# Nanobody design against a Salisediminibacterium response regulator receiver protein

The starting design is a 122-residue nanobody that meets its target, a Salisediminibacterium response regulator receiver protein, with all three CDR loops and a framework face. Every structure and outcome here is computed, and none is measured.

Target sequence: MTKRILVADDEQVLQMLIEDTLSDEGYDVTVVENGKRAKDMILDDSHRFDLVIVDYMMPELTGMEVIIAVKQTLSSPPPFLMLTARSLDSDASAYLDEGADGFMSKPFKPSDLVEKVADLL

Starting binder sequence: QVQLVESGGGSVQPGGSLRLSCVVSGYISSIFAVGWFRQVPGKGLEWVSGIYLEDDYTYYADSVKGRFTISQDNAKNTVYLQMNSLKPEDTAMYYCAALKLDYDEDKTSAYWGKGTQVTVSS

A model of the two together, with the target as the first chain:
């Protein structure tokens, strides 16, 4: 069964890197360029995602704002992987862990992304 | 400000080789990776290869694995793309792009070269 992944990131190069990396692993990848598009896509009854990857800082809605809005609306939300440049210090990790299901620091390598995604699916 | 200049493009027959160079100058200390991309007229950008500058981690699109090799020379601030066993479908404008990370703003930025043409035809 093909897993469906939504990727929200506003940087074109990262969008291409993530999409190519995960598509090569056999995932069905959808990319959106900002938090509002991500939220709308997740909340649309016609869409079903097995994982949502969100950048921390995005136009319209931040990654955290997307997670909060989705979890306040859906009774069974998809898992979220947050991408951020912040280090995994205790303050940042604790805040994100209350909403995110996984966390990956930028810069990240394609191989690390593949492993983290597999762990969350 | 970061600047990238590509060179090494040209025309070759199928099965031939070319080496592209991407010279990076300007604000270099915050660049963590350099990638090669290509665009065929009428189609979107396609990711080709990338290299992480700190530890030489490399990655390749499936379409070029085994044929293309990316590398760097830190002394010259240059990233290379060695292209072997070239095929007509490799014909494209090739661009290098540098990725910079602003940790305070959690912002990734890409800086692009102007491109160099590669033409593979019999």
């Amino acid at each position: 069964m093909t897993k469906r992944i939504l990727v929200a990131d506003d940087e074109q190069v990262l969008q291409m890197l993530i999409e190519d990396t995960l598509s090569d692993e056999g995932y069905d990848v959808t990319v959106v360029e900002n938090g509002k598009r991500a939220k709308d896509m997740i909340l649309d009854d016609s869409h079903r995602f097995d994982l949502v990857i969100v950048d921390y800082m995005m136009p319209e809605l931040t990654g955290m704002e997307v997670i909060i809005a989705v979890k306040q609306t859906l009774s069974s939300p998809p898992p979220f992987l947050m991408l951020t440049a912040r280090s995994l210090d205790s303050d940042a990790s604790a805040y994100l862990d209350e909403g995110a299901d996984g966390f990956m620091s930028k810069p990240f390598k394609p191989s690390d992304l593949v492993e983290k995604v597999a762990d969350l699916l | 400000q970061v600047q990238l200049v590509e060179s090494g493009g040209g025309s070759v027959q199928p099965g031939g080789s070319l080496r592209l160079s991407c010279v990076v100058s300007g604000y270099i200390s915050s660049i963590f990776a350099v990638g090669w991309f290509r665009q065929v007229p009428g189609k979107g950008l396609e990711w080709v290869s990338g290299i992480y500058l700190e530890d030489d981690y490399t990655y390749y699109a499936d379409s070029v694995k085994g044929r293309f090799t990316i590398s760097q020379d830190n002394a010259k601030n240059t990233v290379y793309l060695q292209m072997n066993s070239l095929k007509p479908e490799d014909t494209a404008m090739y661009y290098c792009a540098a990725l910079k990370l602003d940790y305070d703003e959690d912002k990734t930025s890409a800086y692009w070269g102007k491109g160099t043409q590669v033409t593979v035809s019999s």

Numbering is sequential along each chain, not by an antibody scheme. Binder framework residues Phe37, Leu45 and Trp47 cover the target helix bearing Val13, Met16 and Leu17. CDR2 lies against target Lys109 and Pro110, CDR1 touches Pro107, and CDR3 stretches from the helix to the loops around Met57, Ala85 and Lys106. Each step modifies the best design so far, called the parent.

Step 1. D55V+Y57V+A110Q greatly reduces predicted binding. In the parent, binder Asp55 forms a salt bridge with target Lys109, Tyr57 rests on target Lys109 and Pro110, and Ala110 touches target Val13. The variant cannot be placed reliably, and no single change can be blamed.

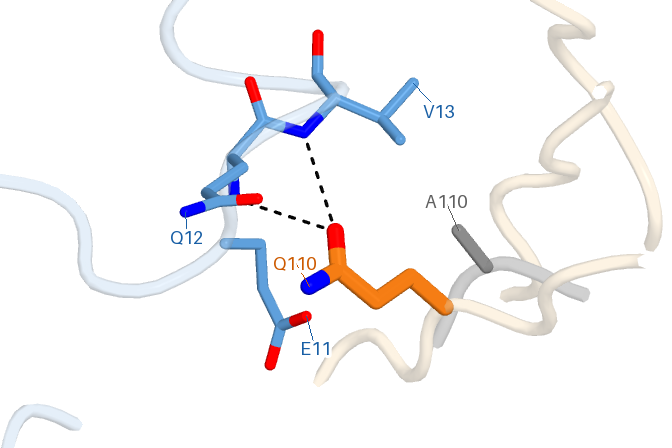
A110Q near target Glu11, Gln12 and Val13, with the old side chain gray, the new one orange and the target residues blue. Only one of the repeated predictions is pictured each time, with dashes for its possible hydrogen bonds; the text goes by what most predictions agree on, which may be fewer bonds.

Step 2. With Y57K, predicted binding is reduced. The CDR2 lysine still touches target Pro110 but lacks tyrosine's contact with Lys109 and its hydrogen bond to the Ser111 backbone. Binder Asp55 also loses its salt bridge, perhaps because the added positive charge repels target Lys109.

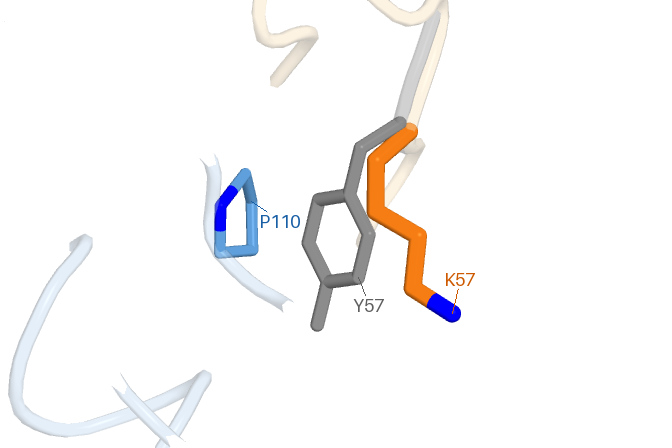
Y57K beside target Pro110, with the old binder laid onto the new pose.

Step 3. L101V+S109I+A110Q improves predicted binding and becomes the parent. In CDR3, Gln110 reaches beyond alanine to touch target Glu11 and hydrogen-bond with the Gln12 side chain and the Gln12 and Val13 backbone. Binder Val101 trades target Ala85 for Pro107, while position 109 still only grazes Glu11. Elsewhere, binder Phe32 gains target Leu14 and the Asp55 salt bridge disappears. This step alone cannot divide the credit.

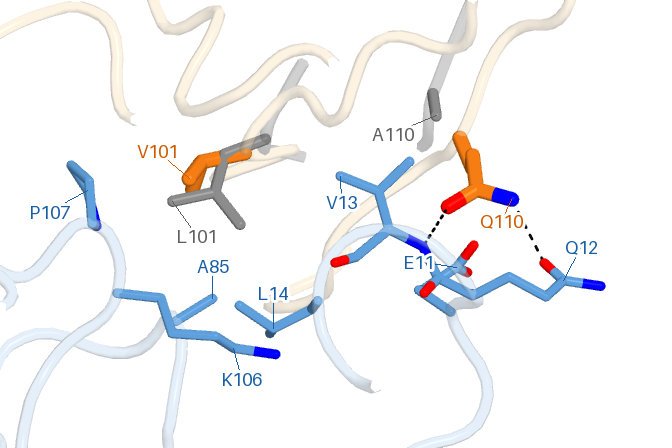
A110Q and L101V with target Glu11 to Leu14, Ala85, Lys106 and Pro107.

Step 4. F32L sharply reduces predicted binding. The CDR1 phenylalanine spans target Leu14, Lys106, Pro107 and Phe108, whereas leucine reaches only Pro107. Bridging helix and loop appears to need the broad ring as well as hydrophobicity.

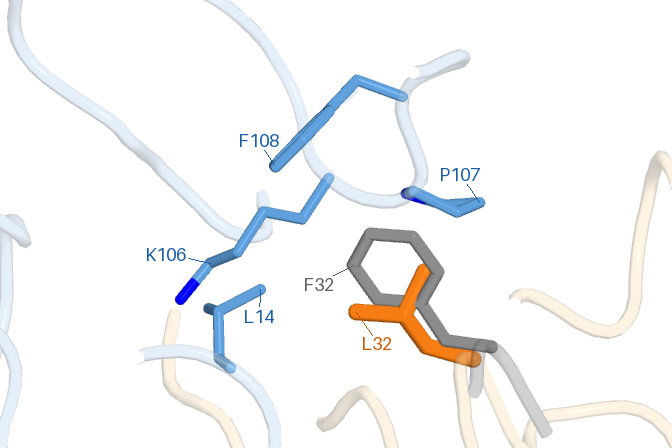
F32L among target Leu14, Lys106, Pro107 and Phe108.

Step 5. After A33P, predicted binding is greatly reduced. Binder Ala33 only brushes target Val13 and Leu17, and proline makes no lasting contact. Its rigid backbone may distort CDR1, since neighbouring Phe32 loses target Leu14.

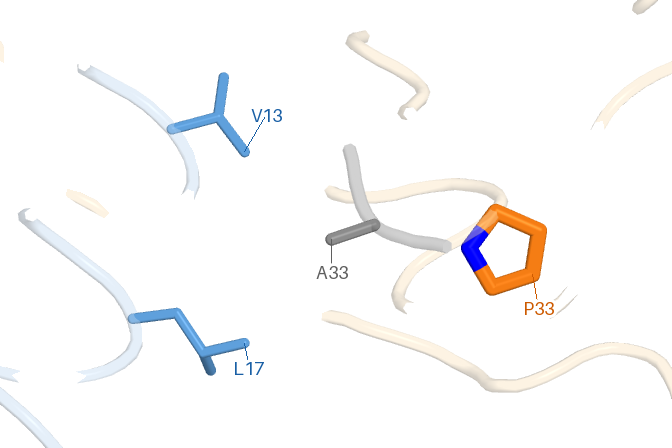
A33P near target Val13 and Leu17.

Step 6. Y57H reduces predicted binding. Both rings rest on target Pro110, so the local contact does not explain the result. The cost may be indirect, as binder Tyr52 leaves target Leu17 and binder Phe32 leaves Leu14.

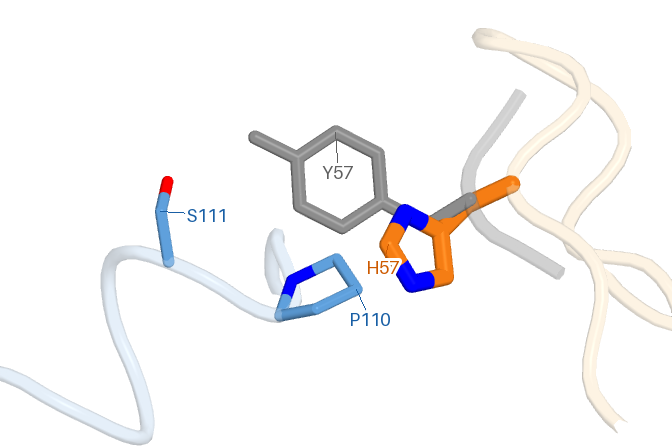
Y57H beside target Pro110 and Ser111.

Step 7. G35H leaves predicted binding much reduced. Histidine presses against target Val13, which the CDR1 glycine hardly reaches, but binder Phe32, Phe37 and Trp47 lose contacts along the helix. The added bulk probably pushes the surfaces out of register.

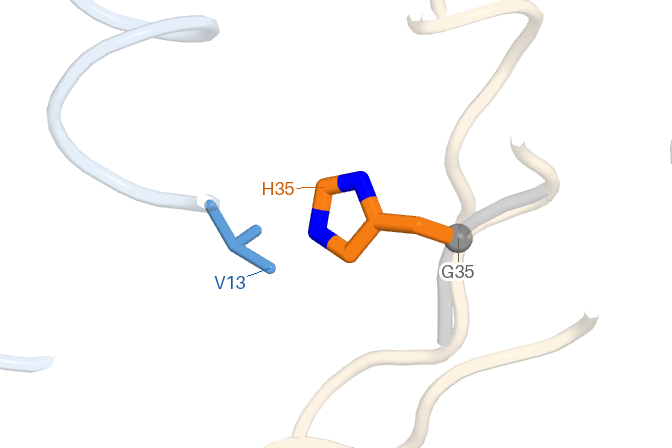
G35H at target Val13, with the old binder laid onto the new pose.

Step 8. The reversion Q110A reduces predicted binding. Alanine keeps the contact with target Val13 but gives up Glu11 and the hydrogen bonds to Gln12 and Val13. This isolates a contribution from binder Gln110, whose amide seems well suited to the exposed backbone at the start of the helix.

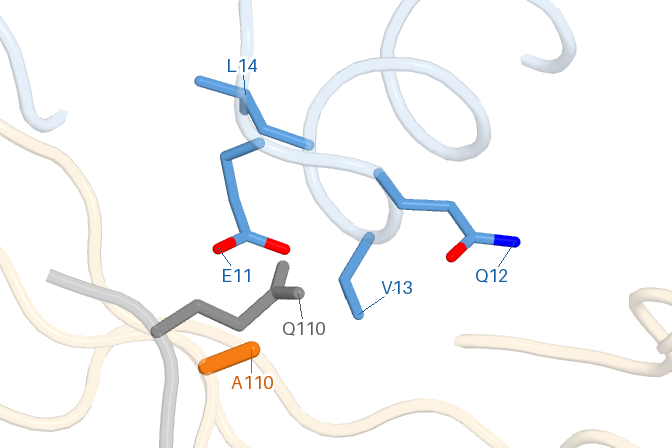
Q110A with target Glu11, Gln12, Val13 and Leu14.

Step 9. With Y57V, predicted binding is improved, and the change is carried forward. Valine sits on target Pro110 as tyrosine does, so the contacts offer no clear explanation. A compact, nonpolar group may suit the proline ring better than the longer, more polar tyrosine, histidine or lysine.

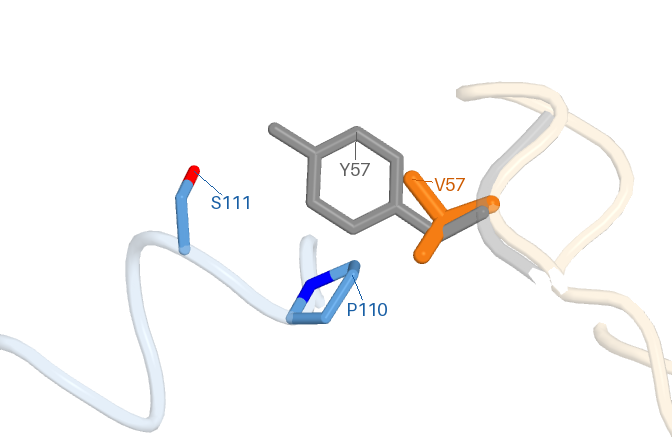
Y57V beside target Pro110 and Ser111.

Step 10. Y52K greatly reduces predicted binding. In CDR2, Tyr52 lies against target Leu17 and Pro110 and hydrogen-bonds to Thr21 and the Leu17 backbone. The variant has no dependable pose, but a flexible, charged chain is plausibly a poor fit for this largely nonpolar site.

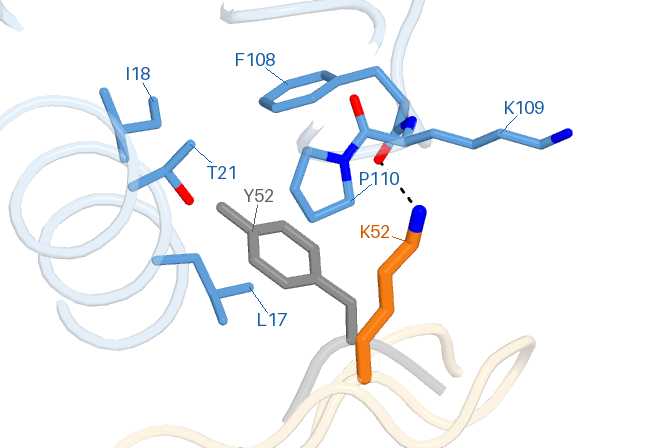
Y52K among target Leu17, Thr21, Phe108 and Pro110.

Step 11. D55V leaves predicted binding essentially unchanged, so the parent keeps Asp55. Either side chain touches target Lys109 and Pro110, suggesting that the charge matters little here. This variant contains all the changes of step 1 plus L101V+S109I, so their combined effect evidently depends on the rest of CDR3.

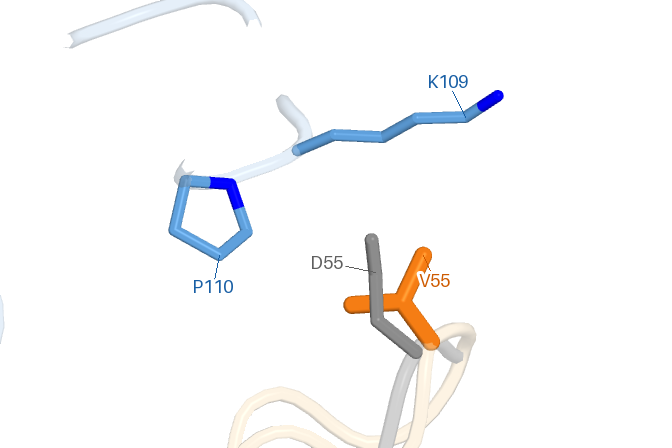
D55V beside target Lys109 and Pro110.

Step 12. With Y59F, predicted binding is strongly reduced. Without its hydroxyl, the CDR2 ring keeps target Leu17, Asp20 and Thr21 but exchanges Asp24 for Pro110, and binder Phe32 loses much of its packing. The hydroxyl has no modelled hydrogen bond to the target in the parent, though it may favor this polar stretch of helix.

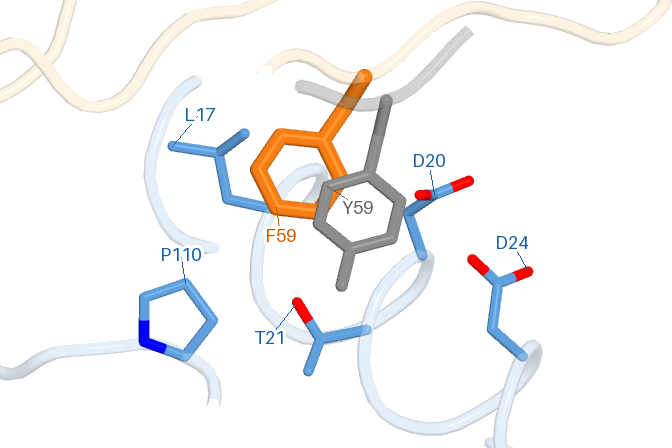
Y59F with target Leu17, Asp20, Thr21, Asp24 and Pro110.

Step 13. G50F reduces predicted binding by a wide margin. The CDR2 glycine scarcely meets target Leu17, while phenylalanine contacts both Val13 and Leu17. However, binder Phe32 loses target Leu14, Lys106 and Phe108. As at position 35, a ring in place of glycine seems to act as a wedge.

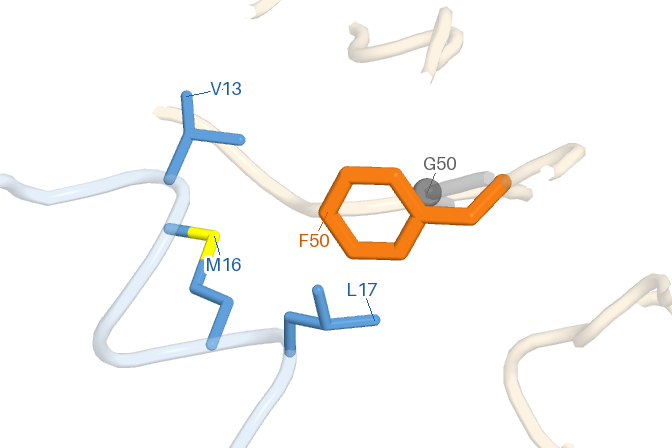
G50F near target Val13, Met16 and Leu17.

Step 14. For F32G+D55N+A97L, predicted binding is greatly reduced, and no reliable pose emerges. The binder loses the ring spanning target Leu14 and Pro107, drops a charge beside Lys109 and gains bulk near Val13. Step 4 makes F32G a likely contributor, but its effect is not isolated.

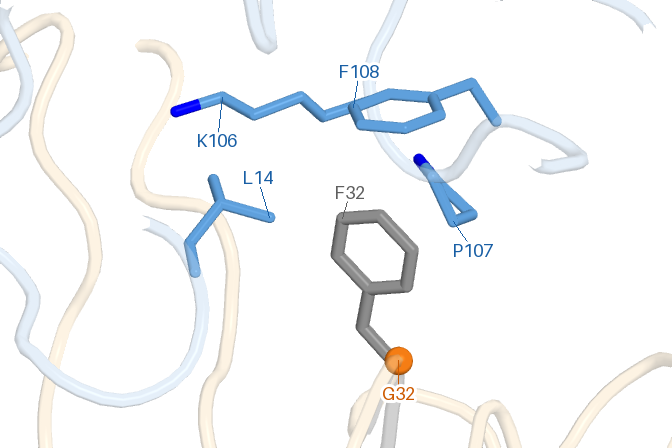
F32G with target Leu14 and Lys106 to Phe108, the variant laid onto the parent's pose.

Step 15. I51F+Y52R+V57I sharply reduces predicted binding. These CDR2 changes enlarge a residue at the edge of target Leu17, replace the tyrosine bonded to Thr21 and lengthen the side chain on Pro110. The variant's placement is uncertain. Arginine may share lysine's difficulty at position 52, although the other changes could also contribute.

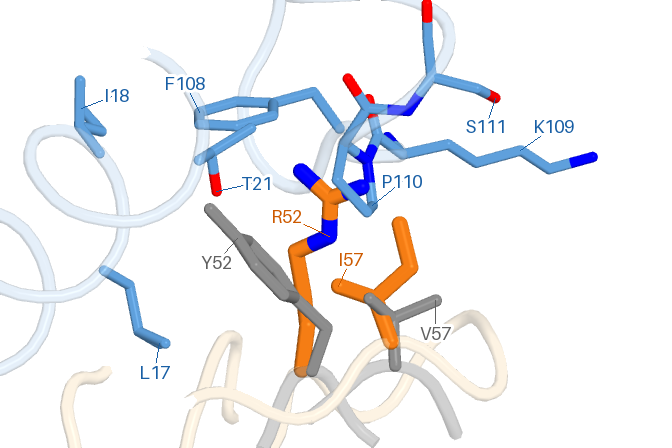
Y52R and V57I near target Leu17, Thr21 and Pro110, the variant laid onto the parent's pose.

Step 16. Under Y52Q, predicted binding is much reduced. Glutamine still touches target Leu17 and Pro110, but hydrogen-bonds to the Phe108 backbone instead of the helix, and binder Trp47 loses its bond to target Asp20. Since even a neutral replacement is costly, tyrosine's ring and the reach of its hydroxyl probably matter.

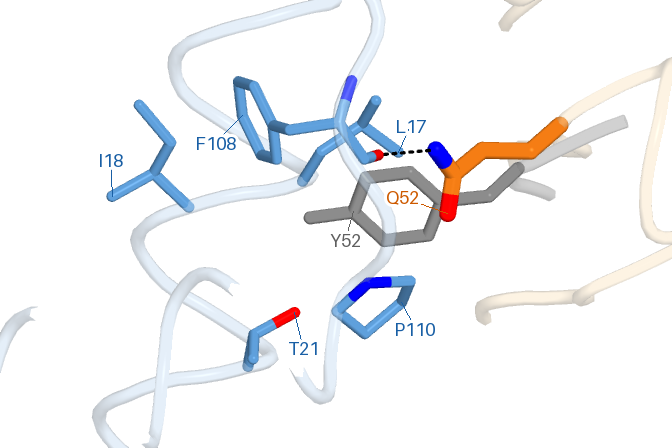
Y52Q among target Leu17, Thr21, Phe108 and Pro110.

Step 17. L99I improves predicted binding and is kept. The CDR3 isoleucine retains target Glu11 and Leu14 and adds Val13. Binder Thr108 and the Ile109 backbone gain hydrogen bonds to target Glu11, although binder Val101 and Gln110 lose packing on Lys106 and Val13, respectively. Branching nearer the backbone may settle the loop against the helix.

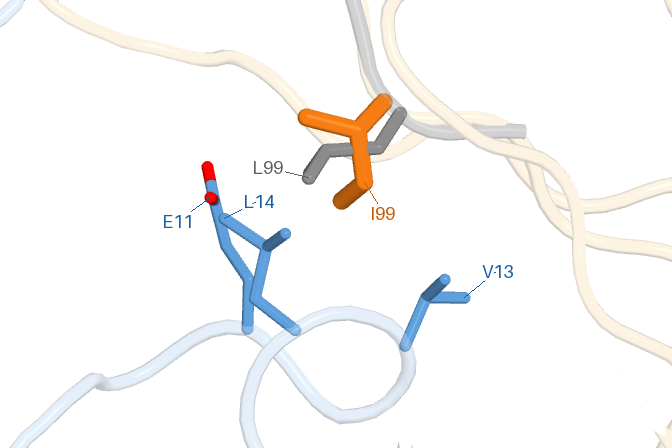
L99I with target Glu11, Val13 and Leu14.

The best design carries Y57V+L99I+L101V+S109I+A110Q. Its predicted binding is greatly improved over the start, and its interface is modelled with confidence.

Final binder sequence: QVQLVESGGGSVQPGGSLRLSCVVSGYISSIFAVGWFRQVPGKGLEWVSGIYLEDDVTYYADSVKGRFTISQDNAKNTVYLQMNSLKPEDTAMYYCAAIKVDYDEDKTIQYWGKGTQVTVSS

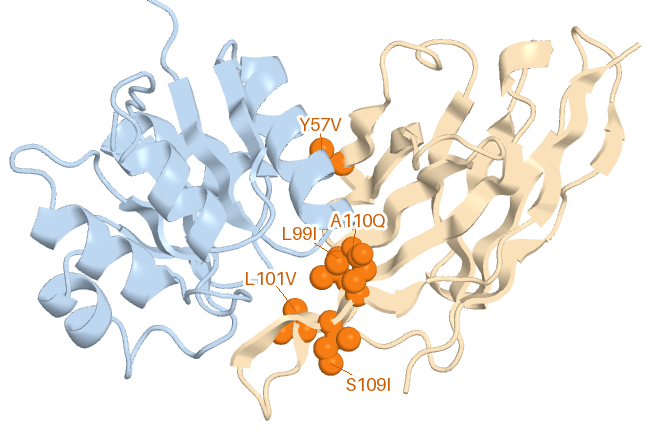
The whole final complex, with the target pale blue, the binder pale orange and side chains that differ from the start as orange spheres.

Against this target, the predictions favor a binder that covers the nonpolar helix face at Val13, Leu14, Met16 and Leu17 while reaching across to Pro107 through Pro110. Binder aromatics carry much of this interface: phenylalanine at 32 and tyrosines at 52 and 59, supported by framework Phe37 and Trp47, which remain untested. Branched nonpolar residues are favored at binder positions 57 (valine) and 99 (isoleucine), as is a glutamine at 110 that hydrogen-bonds to the start of the helix. Position 55 accepts aspartate or valine.

The predictions disfavor bulky rings at binder Gly35 and Gly50, proline at 33, a smaller residue at 32, lysine or glutamine at 52, lysine or histidine at 57, and loss of the hydroxyl at 59. A new local contact tends not to pay when it pulls binder Phe32 away from target Leu14.